User: The target is the lysozyme inhibitor LprI-like N-terminal domain-containing protein from Vibrionaceae: MKKRFYYPMVAAFILQTFFNTAFADYSKEFDQCIDTWGASTPSVVKCMNEELSKRDKLLNTAYKQYMARIQDFRKEDLRKTQRLWIQYRDAKCGMFYHSESGSGGLEDLSDCMITETIQRTKELNEGW

The starting antibody Fv, with heavy (HC) and light (LC) chains each numbered sequentially, is: VH: QVQLVQSGAEVKKPGSSVKVSCKASGGTFSYNVMHWVRQAPGQGLEWIGRIFPEYGLTNYNQKFKGRATITADKSTSTAYMELSSLRSEDTAVYYCARQKSLFFKNLAYWGQGTLVTVSS VL: QIQLTQSPSSLSASVGDRVTITCSASSSINNIYWYQQKPGKAPKAWIYYADLLESGVPSRFSGSGSGTDYTLTISSLQPEDFATYYCQQSDDLPWTFGGGTKVEIK

Predicted starting complex, target first:
Amino acid sequence: MKKRFYYPMVAAFILQTFFNTAFADYSKEFDQCIDTWGASTPSVVKCMNEELSKRDKLLNTAYKQYMARIQDFRKEDLRKTQRLWIQYRDAKCGMFYHSESGSGGLEDLSDCMITETIQRTKELNEGW
Amino acid sequence: QVQLVQSGAEVKKPGSSVKVSCKASGGTFSYNVMHWVRQAPGQGLEWIGRIFPEYGLTNYNQKFKGRATITADKSTSTAYMELSSLRSEDTAVYYCARQKSLFFKNLAYWGQGTLVTVSS
Amino acid sequence: QIQLTQSPSSLSASVGDRVTITCSASSSINNIYWYQQKPGKAPKAWIYYADLLESGVPSRFSGSGSGTDYTLTISSLQPEDFATYYCQQSDDLPWTFGGGTKVEIK
Repeated sequence: MKKRFYYPMVAAFILQTFFNTAFADYSKEFDQCIDTWGASTPSVVKCMNEELSKRDKLLNTAYKQYMARIQDFRKEDLRKTQRLWIQYRDAKCGMFYHSESGSGGLEDLSDCMITETIQRTKELNEGW
Repeated sequence: QVQLVQSGAEVKKPGSSVKVSCKASGGTFSYNVMHWVRQAPGQGLEWIGRIFPEYGLTNYNQKFKGRATITADKSTSTAYMELSSLRSEDTAVYYCARQKSLFFKNLAYWGQGTLVTVSS
Repeated sequence: QIQLTQSPSSLSASVGDRVTITCSASSSINNIYWYQQKPGKAPKAWIYYADLLESGVPSRFSGSGSGTDYTLTISSLQPEDFATYYCQQSDDLPWTFGGGTKVEIK
């Protein structure tokens, strides 16, 4: 008796669900960019670069607002944490890109950068 | 450590073109956004444009659109800037400069500069 | 296009002086970058994100500001600090630099 595989439609549905889940925290502008340019790897990475640029601006706003509300003697400590966090993010996310990983590694690196930046922005907005 | 080595000085006549090269070496972060910036004698810095080699995308300062062409060869890690229809006011040192990564928007690494002299 | 206006365009100061350089943007920007340039040399990245020092930059340098108004301060000027300083924005294309501030020996 031969087993039969169930169908390509299930695989297509799983791929669509995975794609939506992977970018759940991204902006509406990212969705619009994908709608405009398509979901090919070069287009996705282009749209991710634009998303990261937006998130970098929000990060810097959060950083400046937290800096403004802490006492002067703590400000250099905050600068040190930000320098270390930037180095950490770049090193961690850089692990996804290798000459042998192709353009899929660029997507993973870009997603890592965006996700880390969103999380740090939340941290700075909350304060500690 | 990232190094940027540029081609040598050039003397050009008005109306001609110049093509300056910038070879990058070092660095393990795989994004290579290359910028071109010029500085006329005794003057400030002026952004010409950039190239995203991974995406094949360029952006130009409108002042140079139509005259400047920025290209890259990823296999040799070399960027090029060509400026056409040269005038005496194009006499400047031309720098290539690289972002630390795709996402850091400061120009962390600079070439040594290439003097282009335009005189009749 | 976002214009950056540096002030002063030049200043003369003595070793040990406190020096303040300003950079004003024509519209609100998120951040500023600072570069140091010595004669005959390429610019060096100096301060990023308005207030973070690049590696190897002495702690006598500081940056601050937000919106349209940014500063670079040298708390006690040293002989190696005589140079031209440029601010730069990357919020919008084209990227633009300030006109520079030349710090000269008095």

All structures and binding outcomes here are computed predictions, not measurements.

What does LC N31E do?

Advisor: LC N31, in CDR-L1, hydrogen-bonds to target N60. The variant is predicted to bind more weakly, so the start remains the incumbent. No reliable pose emerges, though the new charge might be unwelcome near target D56.

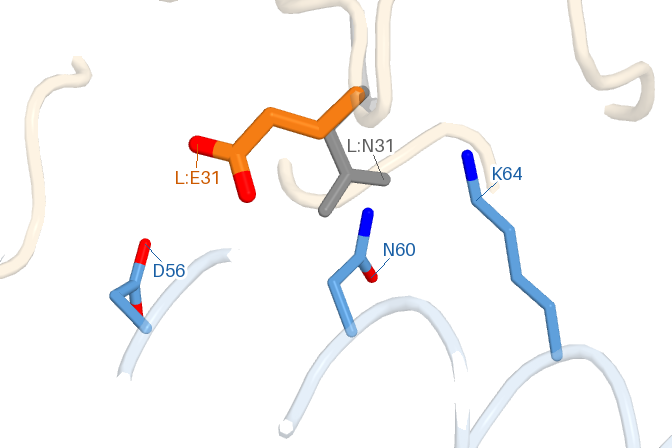
LC N31E beside target D56, N60 and K64, with the old side chain gray, the new one orange and target residues blue. These views use one predicted model apiece and draw its polar contacts as dashes; the text follows the consensus of the predictions, so the two can differ.

User: What about HC Y31A?

Advisor: This CDR-H1 tyrosine rests on target L106 and L109. Predicted binding is about the same, and the incumbent stays. Alanine touches target Y97 instead, so the ring seems dispensable.

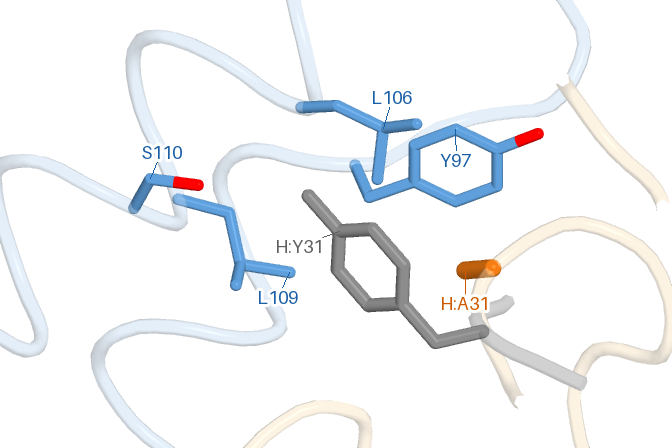
HC Y31A with target Y97, L106, L109 and S110.

User: And HC F103A?

Advisor: In CDR-H3, this phenylalanine contacts target N49, L52, L109, S110 and M113. The variant is predicted to bind far more tightly and becomes the incumbent. Alanine keeps only target L52, while HC E54 gains a hydrogen bond to target Y97. Despite its many contacts, the ring probably crowds these helices, and a methyl group may let the loop settle.

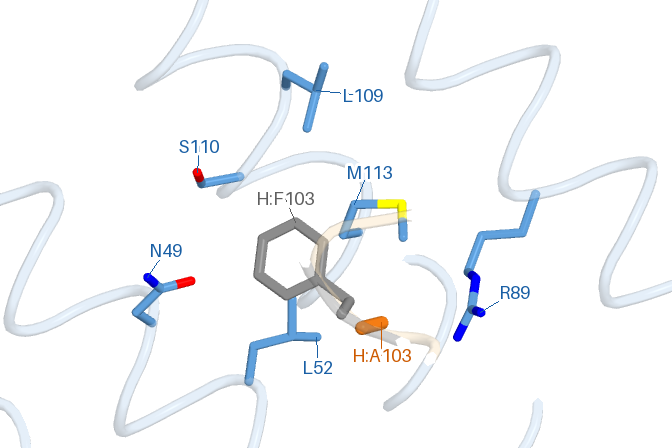
HC F103A with target N49, L52, L109, S110 and M113.

User: How does HC F52W fare?

Advisor: HC F52, in CDR-H2, only grazes target N49. With tryptophan the antibody is predicted to bind more weakly, so the mutation is dropped. The indole reaches target V45 and N49, but HC Y31 loses target Y97, HC K105 loses its hydrogen bond to target S53, and LC Y49 loses target I86. The larger ring may lever other loops away.

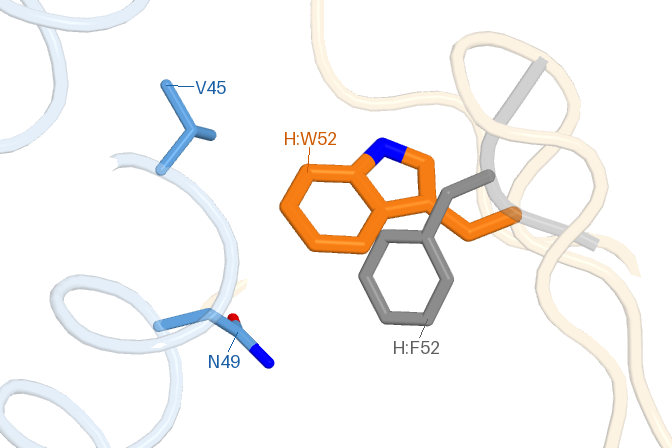
HC F52W with target V45 and N49.

User: What happens with HC Y55L?

Advisor: This CDR-H2 tyrosine lies against target P42, V45 and L106. Predicted binding hardly moves, and tyrosine stays. Leucine covers the same residues, and HC E54 gains a hydrogen bond to the backbone of target S103. This nonpolar patch apparently needs no aromatic ring.

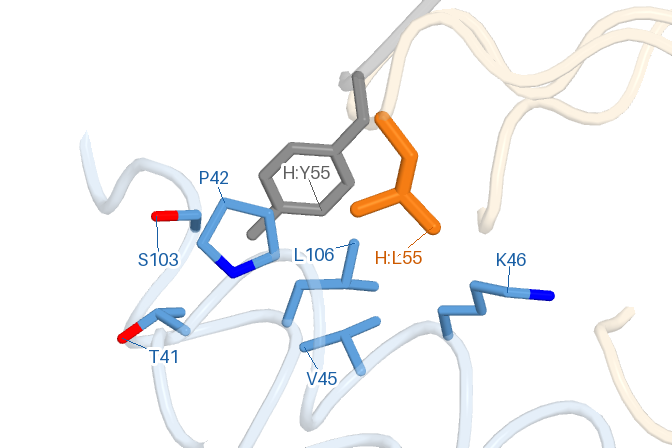
HC Y55L with target P42, V45, S103 and L106.

User: And HC V33Y?

Advisor: HC V33, in CDR-H1, has no consistent contact with the target. This variant is predicted to bind more tightly and takes over as incumbent. Tyrosine merely brushes target N49, but HC F52 now meets target V45, HC L102 meets target L52, and LC N31 hydrogen-bonds to target D56. Hydrogen bonds disappear from HC E54 to target Y97 and from LC N30 to target K57 and N60. The benefit may be indirect, with the ring adjusting how neighboring loops sit.

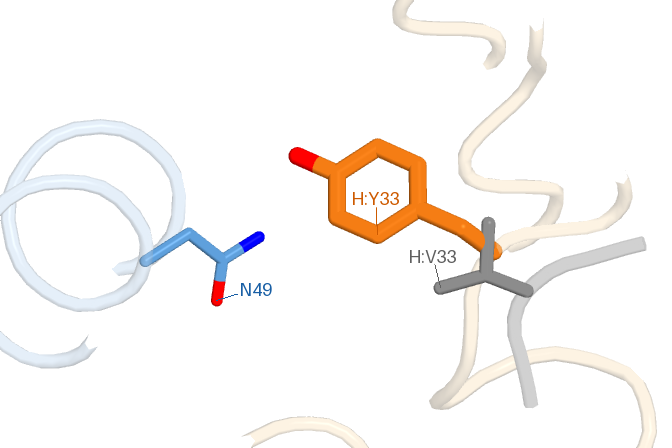
HC V33Y with target N49.

User: What does HC S101Q do?

Advisor: This CDR-H3 serine hydrogen-bonds to target D90. The glutamine variant is predicted to bind more weakly and is set aside. Glutamine lies against target Y97, and the antibody adopts a different pose. The longer side chain probably cannot fit where the small hydroxyl does.

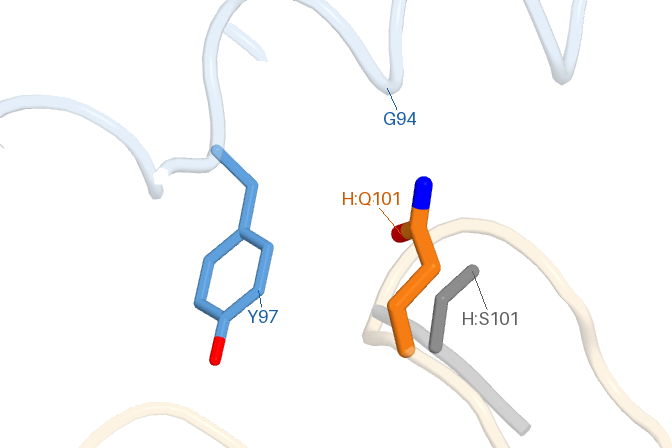
HC S101Q with target G94 and Y97, the old binder overlaid on the new pose.

User: How about HC Y55F?

Advisor: The tyrosine still covers target P42, V45 and L106. Removing its hydroxyl leaves predicted binding about level, so the incumbent holds. Phenylalanine keeps those contacts and adds target T41. LC N30 regains its hydrogen bonds to target K57 and N60, while LC N31 loses its bond to target D56 and LC D92 its salt bridge to target K57. As with leucine, nonpolar surface seems sufficient.

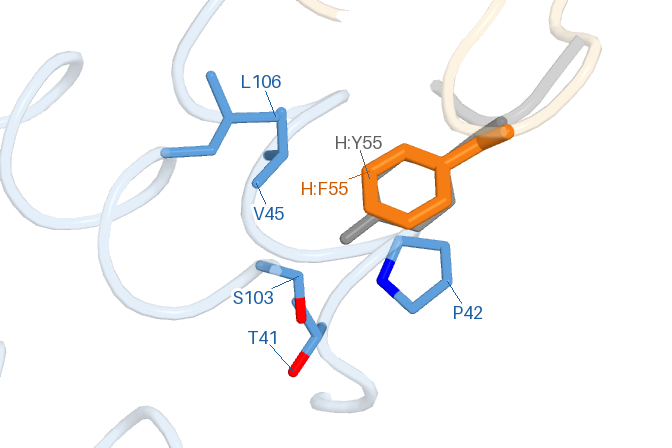
HC Y55F with target T41, P42, V45 and L106.

User: And LC N30E?

Advisor: In CDR-L1, this asparagine touches target K57 and hydrogen-bonds to target T61, while its backbone bonds to target N60 and K64. The variant is predicted to bind about as tightly and is not kept. Glutamate retains the bonds to target T61 and K64 and adds a salt bridge to the latter, perhaps just offsetting the contacts it gives up.

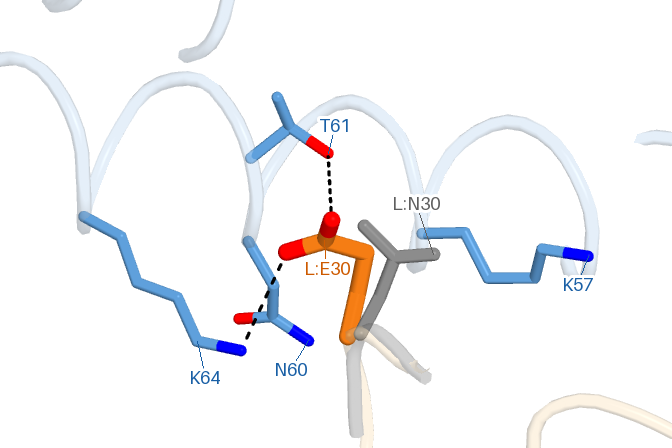
LC N30E with target K57, N60, T61 and K64.

User: What comes of LC D51E?

Advisor: This CDR-L2 aspartate touches and hydrogen-bonds to target Y63 and forms a salt bridge with target R79. The variant is predicted to bind far more weakly, so aspartate stays. Glutamate keeps all those interactions, LC N30 gains a bond to the backbone of target K57, and LC D92 loses its salt bridge to that lysine. The same bridge disappears without net cost in HC Y55F, so the contacts do not explain the drop.

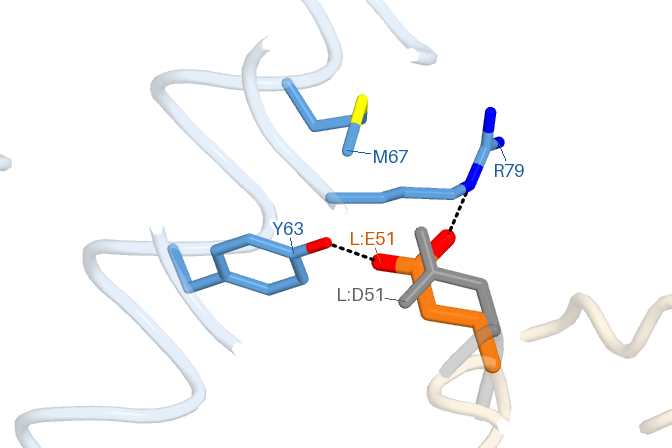
LC D51E with target Y63, M67 and R79.

User: What about HC F52L?

Advisor: In the incumbent, this phenylalanine contacts target V45 and L106. With leucine the antibody is predicted to bind more tightly, making a new incumbent. Leucine keeps only target L106, and HC L102 loses target L52, but HC Y31, Y33 and Y55 gain packing against target G105, N49 and T41, respectively. Together with the tryptophan result, this suggests that less bulk here lets the neighbors close in.

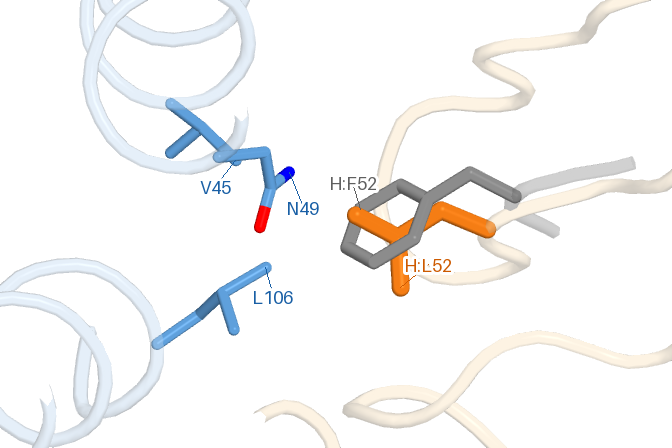
HC F52L with target V45, N49 and L106.

User: How does HC Y31K fare?

Advisor: The tyrosine now touches target Y97, G105, L106 and L109 and hydrogen-bonds to the backbone of target L106. Predicted binding is essentially unchanged, and the incumbent stands. Lysine keeps the packing except at target L109 and bonds to the backbone of target G102 instead. HC E54 and Y55 reach target S103, and the HC L102 backbone bonds to target Y97. As alanine also suggests, this position seems tolerant.

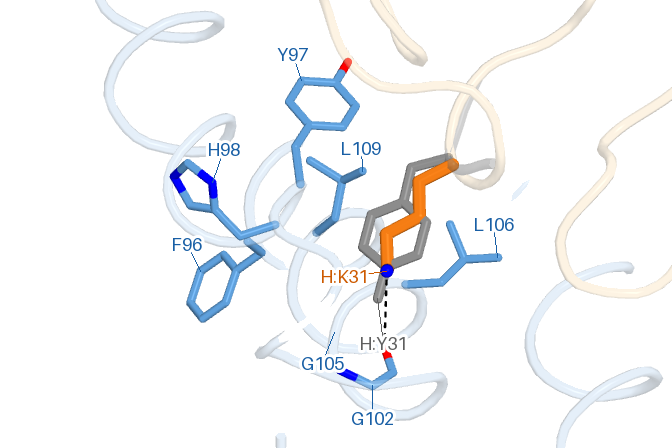
HC Y31K with target Y97, G102, G105, L106 and L109.

User: And LC D91Q?

Advisor: This CDR-L3 aspartate sits against target K57 and hydrogen-bonds to it through its own backbone. The variant is predicted to bind far more weakly and is discarded. Glutamine still touches the lysine but loses the bond, and HC L102 loses target S110. Removing a negative charge beside a lysine may also contribute.

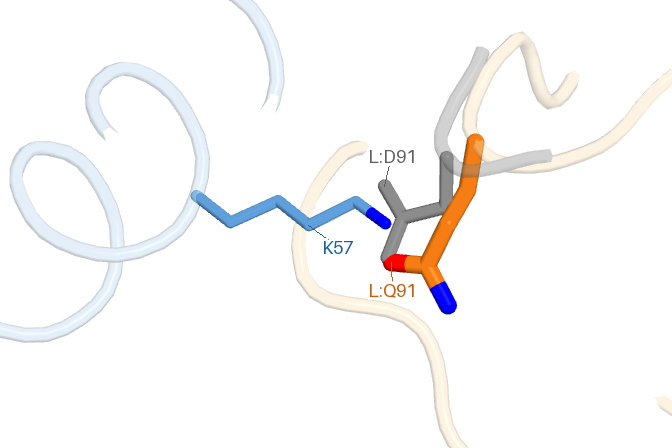
LC D91Q with target K57.

User: What does HC K105L do?

Advisor: In CDR-H3, this lysine touches and hydrogen-bonds to target S53. The prediction shows no clear change in binding, so lysine remains. Leucine leans on target D56 instead, suggesting that neither the charge nor the bond is essential.

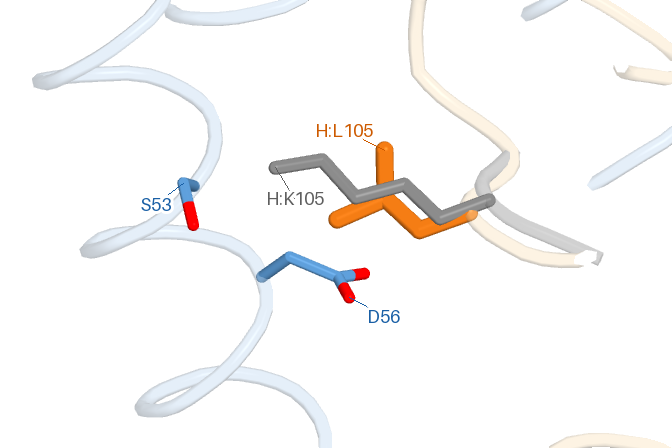
HC K105L with target S53 and D56.

User: And HC F104T?

Advisor: This CDR-H3 phenylalanine rests on target I86. The threonine variant is predicted to bind more tightly and replaces the incumbent. Threonine hydrogen-bonds to target R89, although HC S101 loses its contacts with target D90 and HC Y33 its packing against target N49. A small hydroxyl side chain plausibly suits this charged stretch of helix better than a large nonpolar ring.

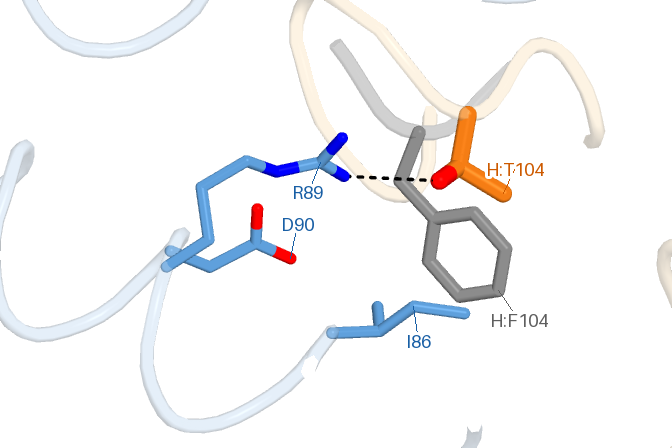
HC F104T with target I86, R89 and D90.

User: Which variant is best overall?

Advisor: The one carrying HC V33Y, F52L, F103A and F104T, which is predicted to bind far more tightly than the start, with a confidently modelled interface: VH: QVQLVQSGAEVKKPGSSVKVSCKASGGTFSYNYMHWVRQAPGQGLEWIGRILPEYGLTNYNQKFKGRATITADKSTSTAYMELSSLRSEDTAVYYCARQKSLATKNLAYWGQGTLVTVSS VL: QIQLTQSPSSLSASVGDRVTITCSASSSINNIYWYQQKPGKAPKAWIYYADLLESGVPSRFSGSGSGTDYTLTISSLQPEDFATYYCQQSDDLPWTFGGGTKVEIK

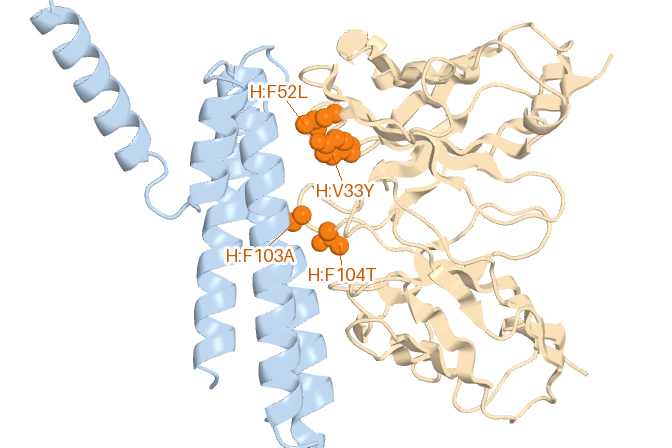
The whole final complex, target pale blue and binder pale orange, with side chains that differ from the start as orange spheres.

User: What does this target want from a binder?

Advisor: The predictions favor modest side chains against its helices: alanine at HC 103 by target L52, threonine at HC 104 by target R89, and leucine at HC 52 by target L106. At HC 33 they favor the larger tyrosine, which ends up hydrogen-bonded to target N49. HC 55 accepts tyrosine, phenylalanine or leucine over target P42, V45 and L106, and HC 31, HC 105 and LC 30 tolerate the mutations tried.

On the light chain, they favor aspartate at LC 51 for target Y63 and R79, and at LC 91 for target K57. LC Y49 and LC L52 add contacts around target D56 and R83, respectively, but are untested. The predictions argue against large rings at HC 52, 103 and 104, glutamine at HC 101 or LC 91, and glutamate at LC 31 or LC 51, even though the last preserves the charge.